Side-chain changes in a minibinder against a PRC-barrel protein

The target is a PRC-barrel domain-containing protein from Sporocytophaga.

Target sequence: MRVLERYELAKDKLNLNDYVTIKDWDVTDANGKTIGKVEDLIVDLKTGKIRYVLGKTSSDLLVSKRQPTFILPVGLITLRKEDQTVEVKRIDLDWMSKCPLYKDGPIPPGFETELARVFGIDKEIEELYEHDSFRIPAGFCQ

Starting binder: GPYDADYYDKMPLSKETLKEIKRVLKRLKKHPKSKEVEFKAYIERLEYFLKGGRYGWSEKDIKEFLKFVEKEMQ

Here is the predicted structure of the unmutated complex.
Amino acid sequence: MRVLERYELAKDKLNLNDYVTIKDWDVTDANGKTIGKVEDLIVDLKTGKIRYVLGKTSSDLLVSKRQPTFILPVGLITLRKEDQTVEVKRIDLDWMSKCPLYKDGPIPPGFETELARVFGIDKEIEELYEHDSFRIPAGFCQ
Amino acid sequence: GPYDADYYDKMPLSKETLKEIKRVLKRLKKHPKSKEVEFKAYIERLEYFLKGGRYGWSEKDIKEFLKFVEKEMQ
């Protein structure tokens, strides 16, 4: 079983203050349209790797009954450090309404599988969960 | 759907499952690894469930998690 935890909670327990965070960066679609902001990251405690980005949906998209948050596999984003944005490799936004609802707390079993299904991802392709832009303390990664 | 965070919010856990959570939680807090980040996460999750938090977890999911945690304590 994978053990996923909010980065903000894990860093407090593990003193991870030396790592660059993308919290509050704008999240855009592939055309540069802002769709939300980074709220937190999701860390796999067994591997020490950042696995997901947790975003807060922009207020103008909530009018169309999209969910208030979204979770993105890190392999589906590009970090644009020059303008501090997270670009999602998608043009259409249907996934924002189809993903399972996350509010807070621990991510349940089956959530990741359903998330991958919504994005049309083969869940066996672990390379989607590796991202060189994030730094993980040596105490996590082994 | 059954993966949504609020799906199980009005479905209370059985007395048997709550008793099992308390039993495993007591063992976790006394375990030699109790201060390691993984075991701290297990403790926090079980404490959430005892406080009535469900976060999209079915009772079956919680039972499977309890089995996983017991294997981790071996």

All structures and outcomes here come from calculation, and none has been measured.

Q: The starting binder is the first template. Its loop residue Ala5 touches target Leu101 and Lys103, sharing a backbone hydrogen bond with the leucine. What does Ala5Glu do?

A: It is predicted to be harmless but brings no gain, so Ala5 stays. The glutamate forms a salt bridge with target Lys103, while binder positions 4 and 5 lose target Leu101. These effects may cancel.

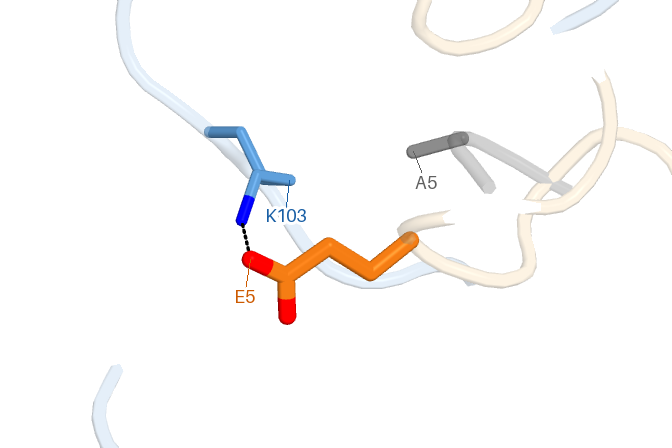
Ala5Glu near target Lys103, with the old side chain gray, the new one orange and target residues blue. These views use one predicted model apiece and draw its polar contacts as dashes; some don't hold up in repeat predictions, and the text doesn't count them.

Q: Binder Asp6, in the same loop, rests against target Leu101. How does Asp6Gln fare?

A: The calculation strongly disfavors it. Gln6 makes no lasting contact, and binder Asp4 and Ala5 lose their hydrogen bonds to target Leu101. The short aspartate may help hold this loop in position.

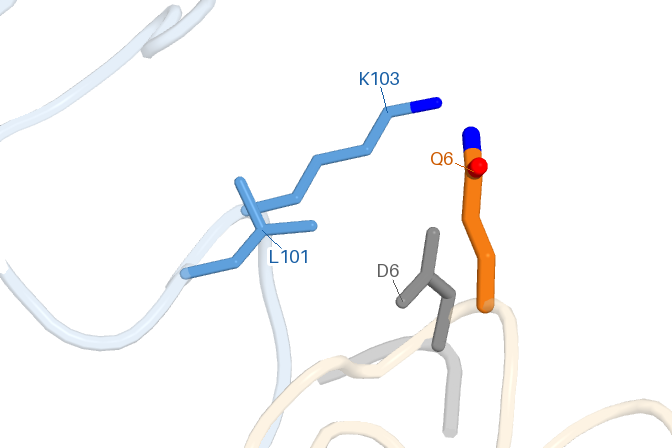
Asp6Gln with target Leu101 and Lys103.

Q: Binder Val37, in helix 2, touches target Leu45, while Met11 in a loop and Lys26 in helix 1 have no steady target partner. What about Met11Glu + Lys26Glu + Val37Phe?

A: This variant is predicted to impair binding. Phe37 reaches target Glu5, Leu9, Ala10, Lys13, Leu14 and Leu45, but the binder shifts and its Tyr3 and Asp4 lose contacts. The shift may cost more than the ring gains, though no single change can be blamed.

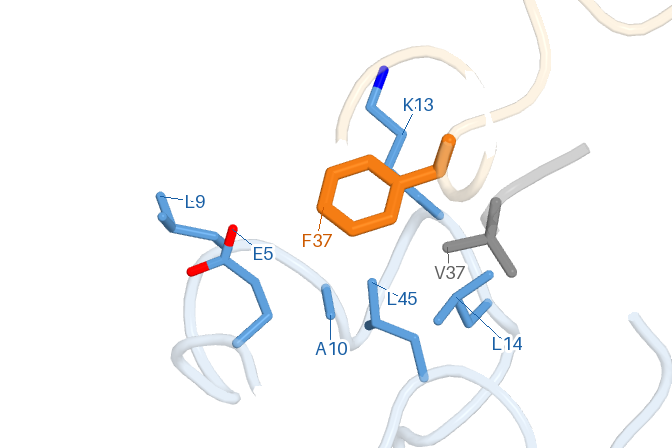
Val37Phe among target Glu5, Leu9, Ala10, Lys13, Leu14 and Leu45.

Q: Binder Tyr48 in helix 2 meets target Pro106, loop residue Gly56 grazes target Pro108, and Glu72 in helix 3 forms a salt bridge with target Lys46. What follows from Tyr48Phe + Gly56Ser + Glu72Asp?

A: The combination is predicted to be harmful. Ser56 and Asp72 keep the old contacts, but Phe48 leaves the proline, and binder Glu38 loses its own bridge to target Lys46. Either loss could contribute.

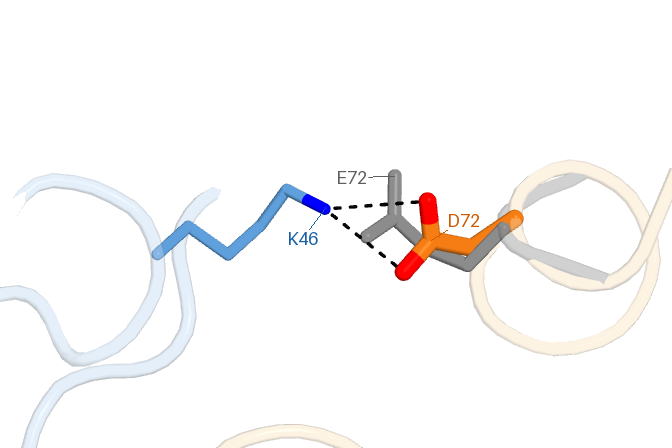
Glu72Asp beside target Lys46.

Q: What if Glu72Gln alone replaces that acidic partner of target Lys46?

A: It is predicted to impair binding severely. The binder can no longer be placed reliably, so its new contacts are unknown. Glutamine has nearly the shape of glutamate, which suggests that the negative charge is what matters.

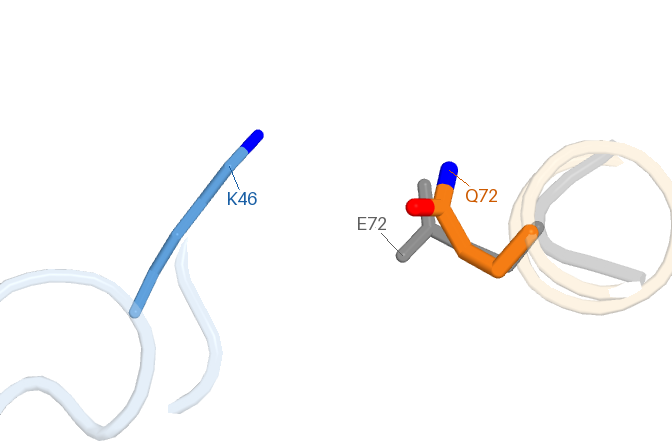
Glu72Gln beside target Lys46.

Q: Binder Glu20, in helix 1, lies off the interface. In helix 2, Val37 touches target Leu45, and Ala41 brushes target Val3 and Leu45. How does Glu20Lys + Val37Phe + Ala41Ile fare?

A: It is favored by the calculation and becomes the template. Phe37 lies against target Ala10, Lys13, Leu14 and Leu45, Ile41 makes only light contact, and binder Arg45 gains a salt bridge to target Glu5. The ring plausibly covers this largely nonpolar patch better than valine. However, it also appears in an earlier, disfavored variant and cannot take sole credit.

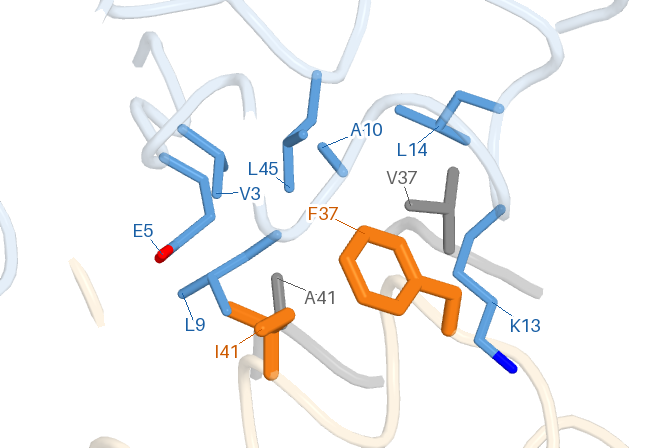
Val37Phe and Ala41Ile with target Val3, Glu5, Leu9, Ala10, Lys13, Leu14 and Leu45.

Q: Binder Phe37 now covers that patch, Glu64 in helix 3 skims target Met1 and Pro109, and Glu72 pairs with target Lys46. What does Phe37Met + Glu64Phe + Glu72Pro do?

A: The variant is predicted to be very harmful, and no dependable complex emerges. Proline removes the charge at position 72 and may distort helix 3, although the other changes could add to the damage.

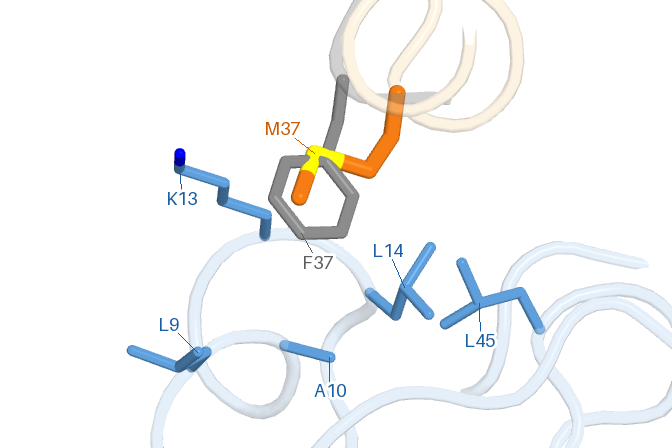
Phe37Met with target Leu9, Ala10, Lys13, Leu14 and Leu45.

Q: Along helix 2 from Phe37 and its patch, binder Tyr42 touches target Val3. Binder Arg45 hydrogen-bonds to the backbone of target Leu4, pairs with target Glu5 and leans on target Pro106. What about Phe37Val + Tyr42Met + Arg45Tyr?

A: The calculation heavily disfavors this set and leaves the binder's placement uncertain. Tyrosine cannot supply arginine's salt bridge, and the rings at positions 37 and 42 are gone, so several losses probably combine.

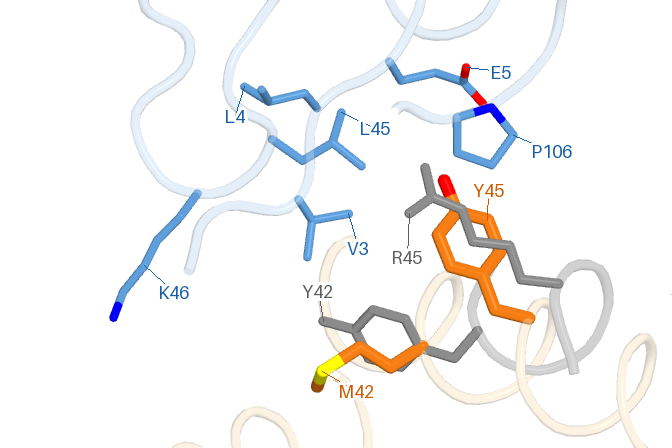
Arg45Tyr and Tyr42Met with target Val3, Leu4, Glu5, Leu45, Lys46 and Pro106.

Q: Binder loop residue Tyr3 lies against target Pro100, Gly110 and Glu114. What is the effect of Tyr3Leu?

A: It is predicted to impair binding. Leu3 only grazes target Leu101, and is probably too small to span the surface that the ring covers.

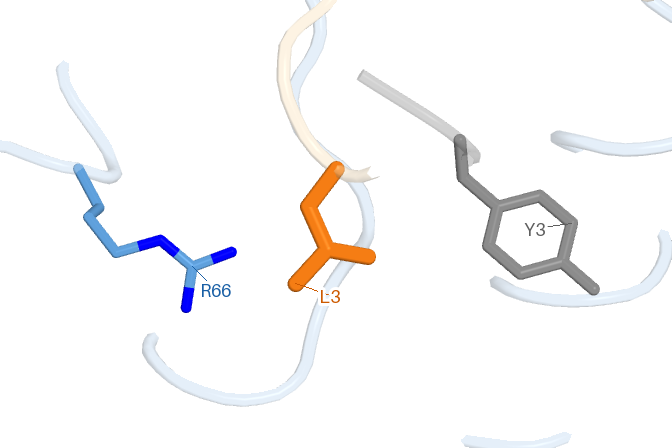
Tyr3Leu with target Arg66.

Q: Binder Glu38 in helix 2 pairs with target Lys46, and Arg45 with target Glu5. Binder Asp61 in helix 3 touches target Pro108 and Pro109 and hydrogen-bonds to the backbone of target Gly110. How does Glu38Val + Arg45Asp + Asp61Pro fare?

A: It is disfavored by the calculation. Val38 touches target Leu45 and Pro61 keeps target Pro109, but the polar bonds at all three positions disappear. Asp45 also sits near target Glu5, where like charges probably repel.

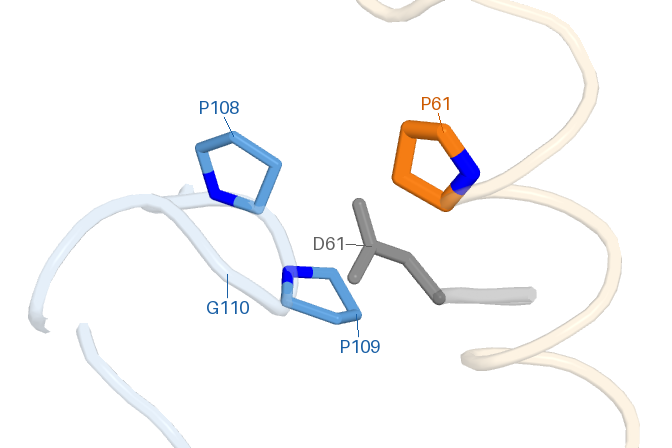
Asp61Pro with target Pro108, Pro109 and Gly110.

Q: Binder Ile41 lightly contacts target Val3, Glu5 and Leu45. What does Ile41Val do?

A: The change is predicted to be harmless, with no advantage, and the template keeps Ile41. Valine settles against target Leu45, suggesting that either branched nonpolar side chain fits.

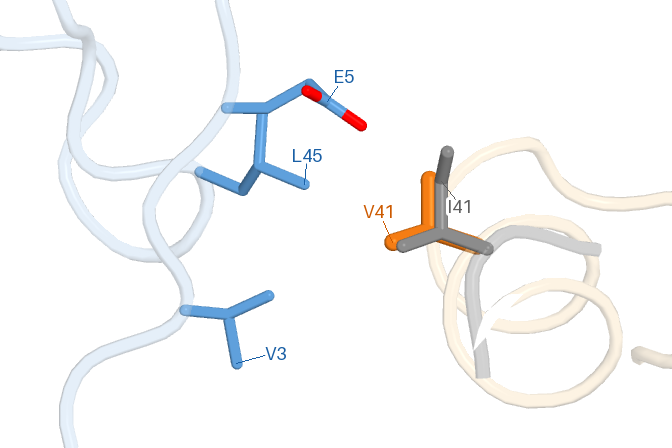
Ile41Val with target Val3, Glu5 and Leu45.

Q: Binder Glu38 forms a salt bridge with target Lys46. What happens with Glu38Trp?

A: The calculation disfavors it. Tryptophan contacts target Val3, Leu45 and Lys46, but the bridge goes, as do the hydrogen bonds from binder Asp4 and Ala5 to target Leu101. Extra surface apparently fails to repay these losses.

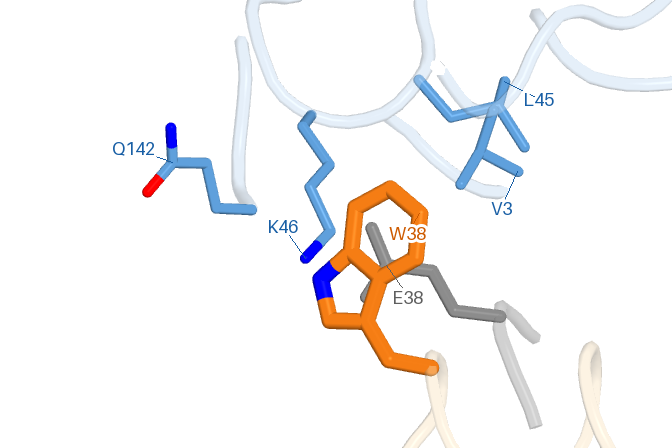
Glu38Trp with target Val3, Leu45, Lys46 and Gln142.

Q: Binder Ala5 bonds to target Leu101, and Phe37 occupies its patch. Binder loop residue Trp57 touches target Met1 and Pro106 through Pro109, hydrogen-bonding to the Pro106 backbone. What about Ala5Glu + Phe37Pro + Trp57Phe?

A: Together they are predicted to impair binding greatly, leaving no trustworthy arrangement to inspect. Ala5Glu alone is neutral on the earlier template, so suspicion falls on the others. Proline may disturb helix 2, and phenylalanine lacks tryptophan's hydrogen-bond donor.

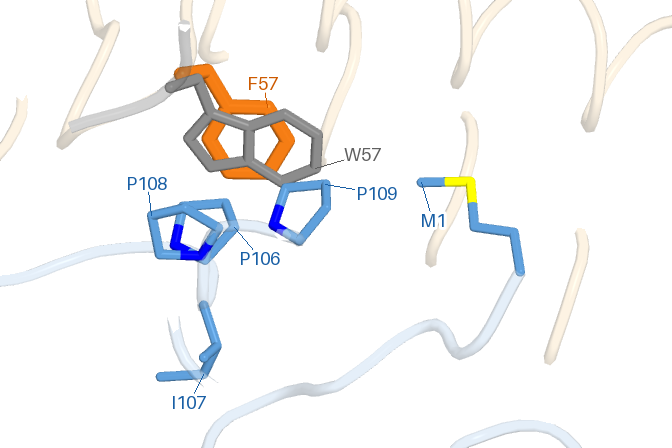
Trp57Phe with target Met1, Pro106, Ile107, Pro108 and Pro109.

Q: Binder Gly53 sits in a loop without lasting target contact. How does Gly53Lys fare?

A: It is predicted to be helpful and joins the template. Lys53 has no steady partner either, but binder Asp6 gains a salt bridge with target Lys103, and Tyr48 regains target Pro106. Binder Asp61 loses some contacts, and Glu44 nears the like-charged target Glu5. The benefit seems indirect, and its cause is unclear.

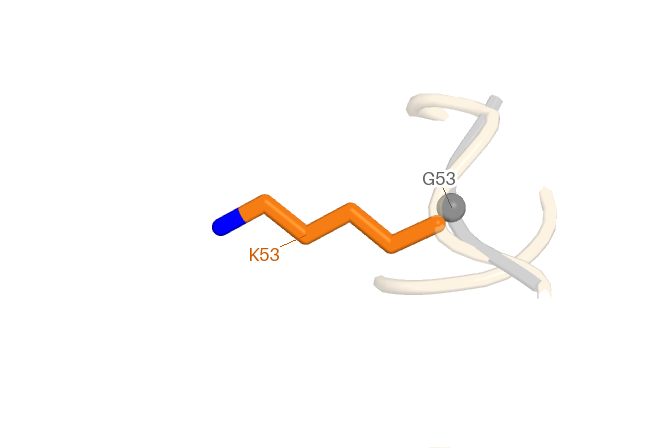
Gly53Lys, with no target residue near enough to draw.

Q: Binder Lys22, in helix 1, is off the interface. What does Lys22Glu do?

A: The calculation neither favors nor disfavors it, so Lys22 stays. Glutamate also makes no lasting target contact, which may be why either charge serves.

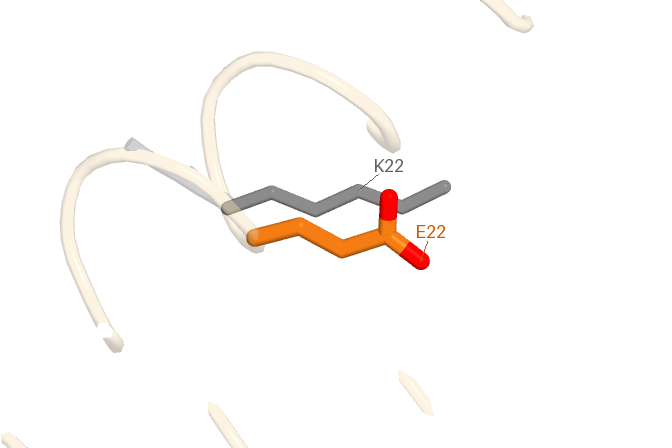
Lys22Glu, with no target residue close by.

Q: Neighboring binder Ile21 also lacks a steady target partner. What is the effect of Ile21Met?

A: It is predicted to be harmful. Met21 stays off the target, while binder Tyr48 loses target Pro106 and Asp61 regains target Pro108 and Gly110. Altered packing within the binder is possible, but the contacts offer no clear explanation.

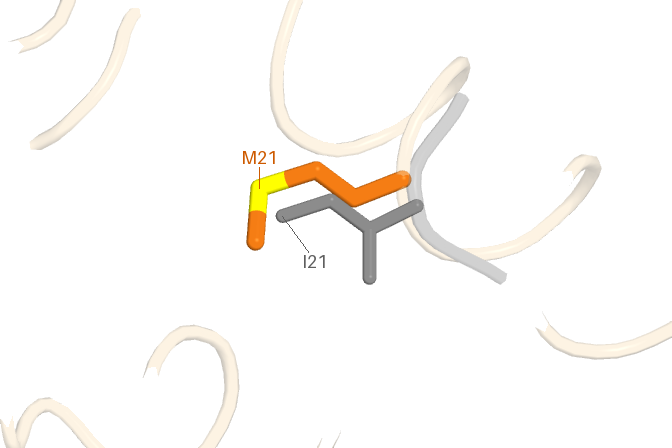
Ile21Met, with no target residue in range.

The best design carries Glu20Lys + Val37Phe + Ala41Ile + Gly53Lys. Its interface is modelled with confidence, and the changes together are predicted to improve binding greatly over the start.

Final binder: GPYDADYYDKMPLSKETLKKIKRVLKRLKKHPKSKEFEFKIYIERLEYFLKGKRYGWSEKDIKEFLKFVEKEMQ

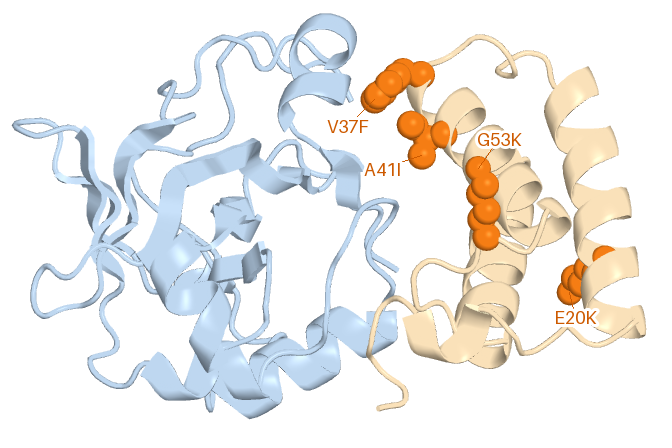
The final complex, with the target pale blue, the binder pale orange and side chains that differ from the start as orange spheres.

Against this target, the predictions favor aromatic side chains on largely nonpolar surfaces: binder Phe37 on target Ala10, Leu14 and Leu45, Tyr3 by target Pro100, and Tyr48, Tyr55 and Trp57 along target Asp104 to Pro109. Binder Tyr42, Phe65 and Phe68 cover target Met1 and Val3, and position 41 accepts isoleucine or valine. Of these rings, only Tyr3 is tested alone.

They also favor matched charges, with binder Glu38 and Glu72 at target Lys46, Arg45 at target Glu5, and Asp6 at target Lys103, beside a loop that bonds to the backbone of target Leu101. Away from the interface, they prefer lysine to glycine at binder position 53 and isoleucine to methionine at 21. They argue against neutralizing those binder acids or trading a salt bridge for bulk. With less certainty, because other changes come alongside, they also disfavor an acid at binder position 45 and proline in the contacting helices.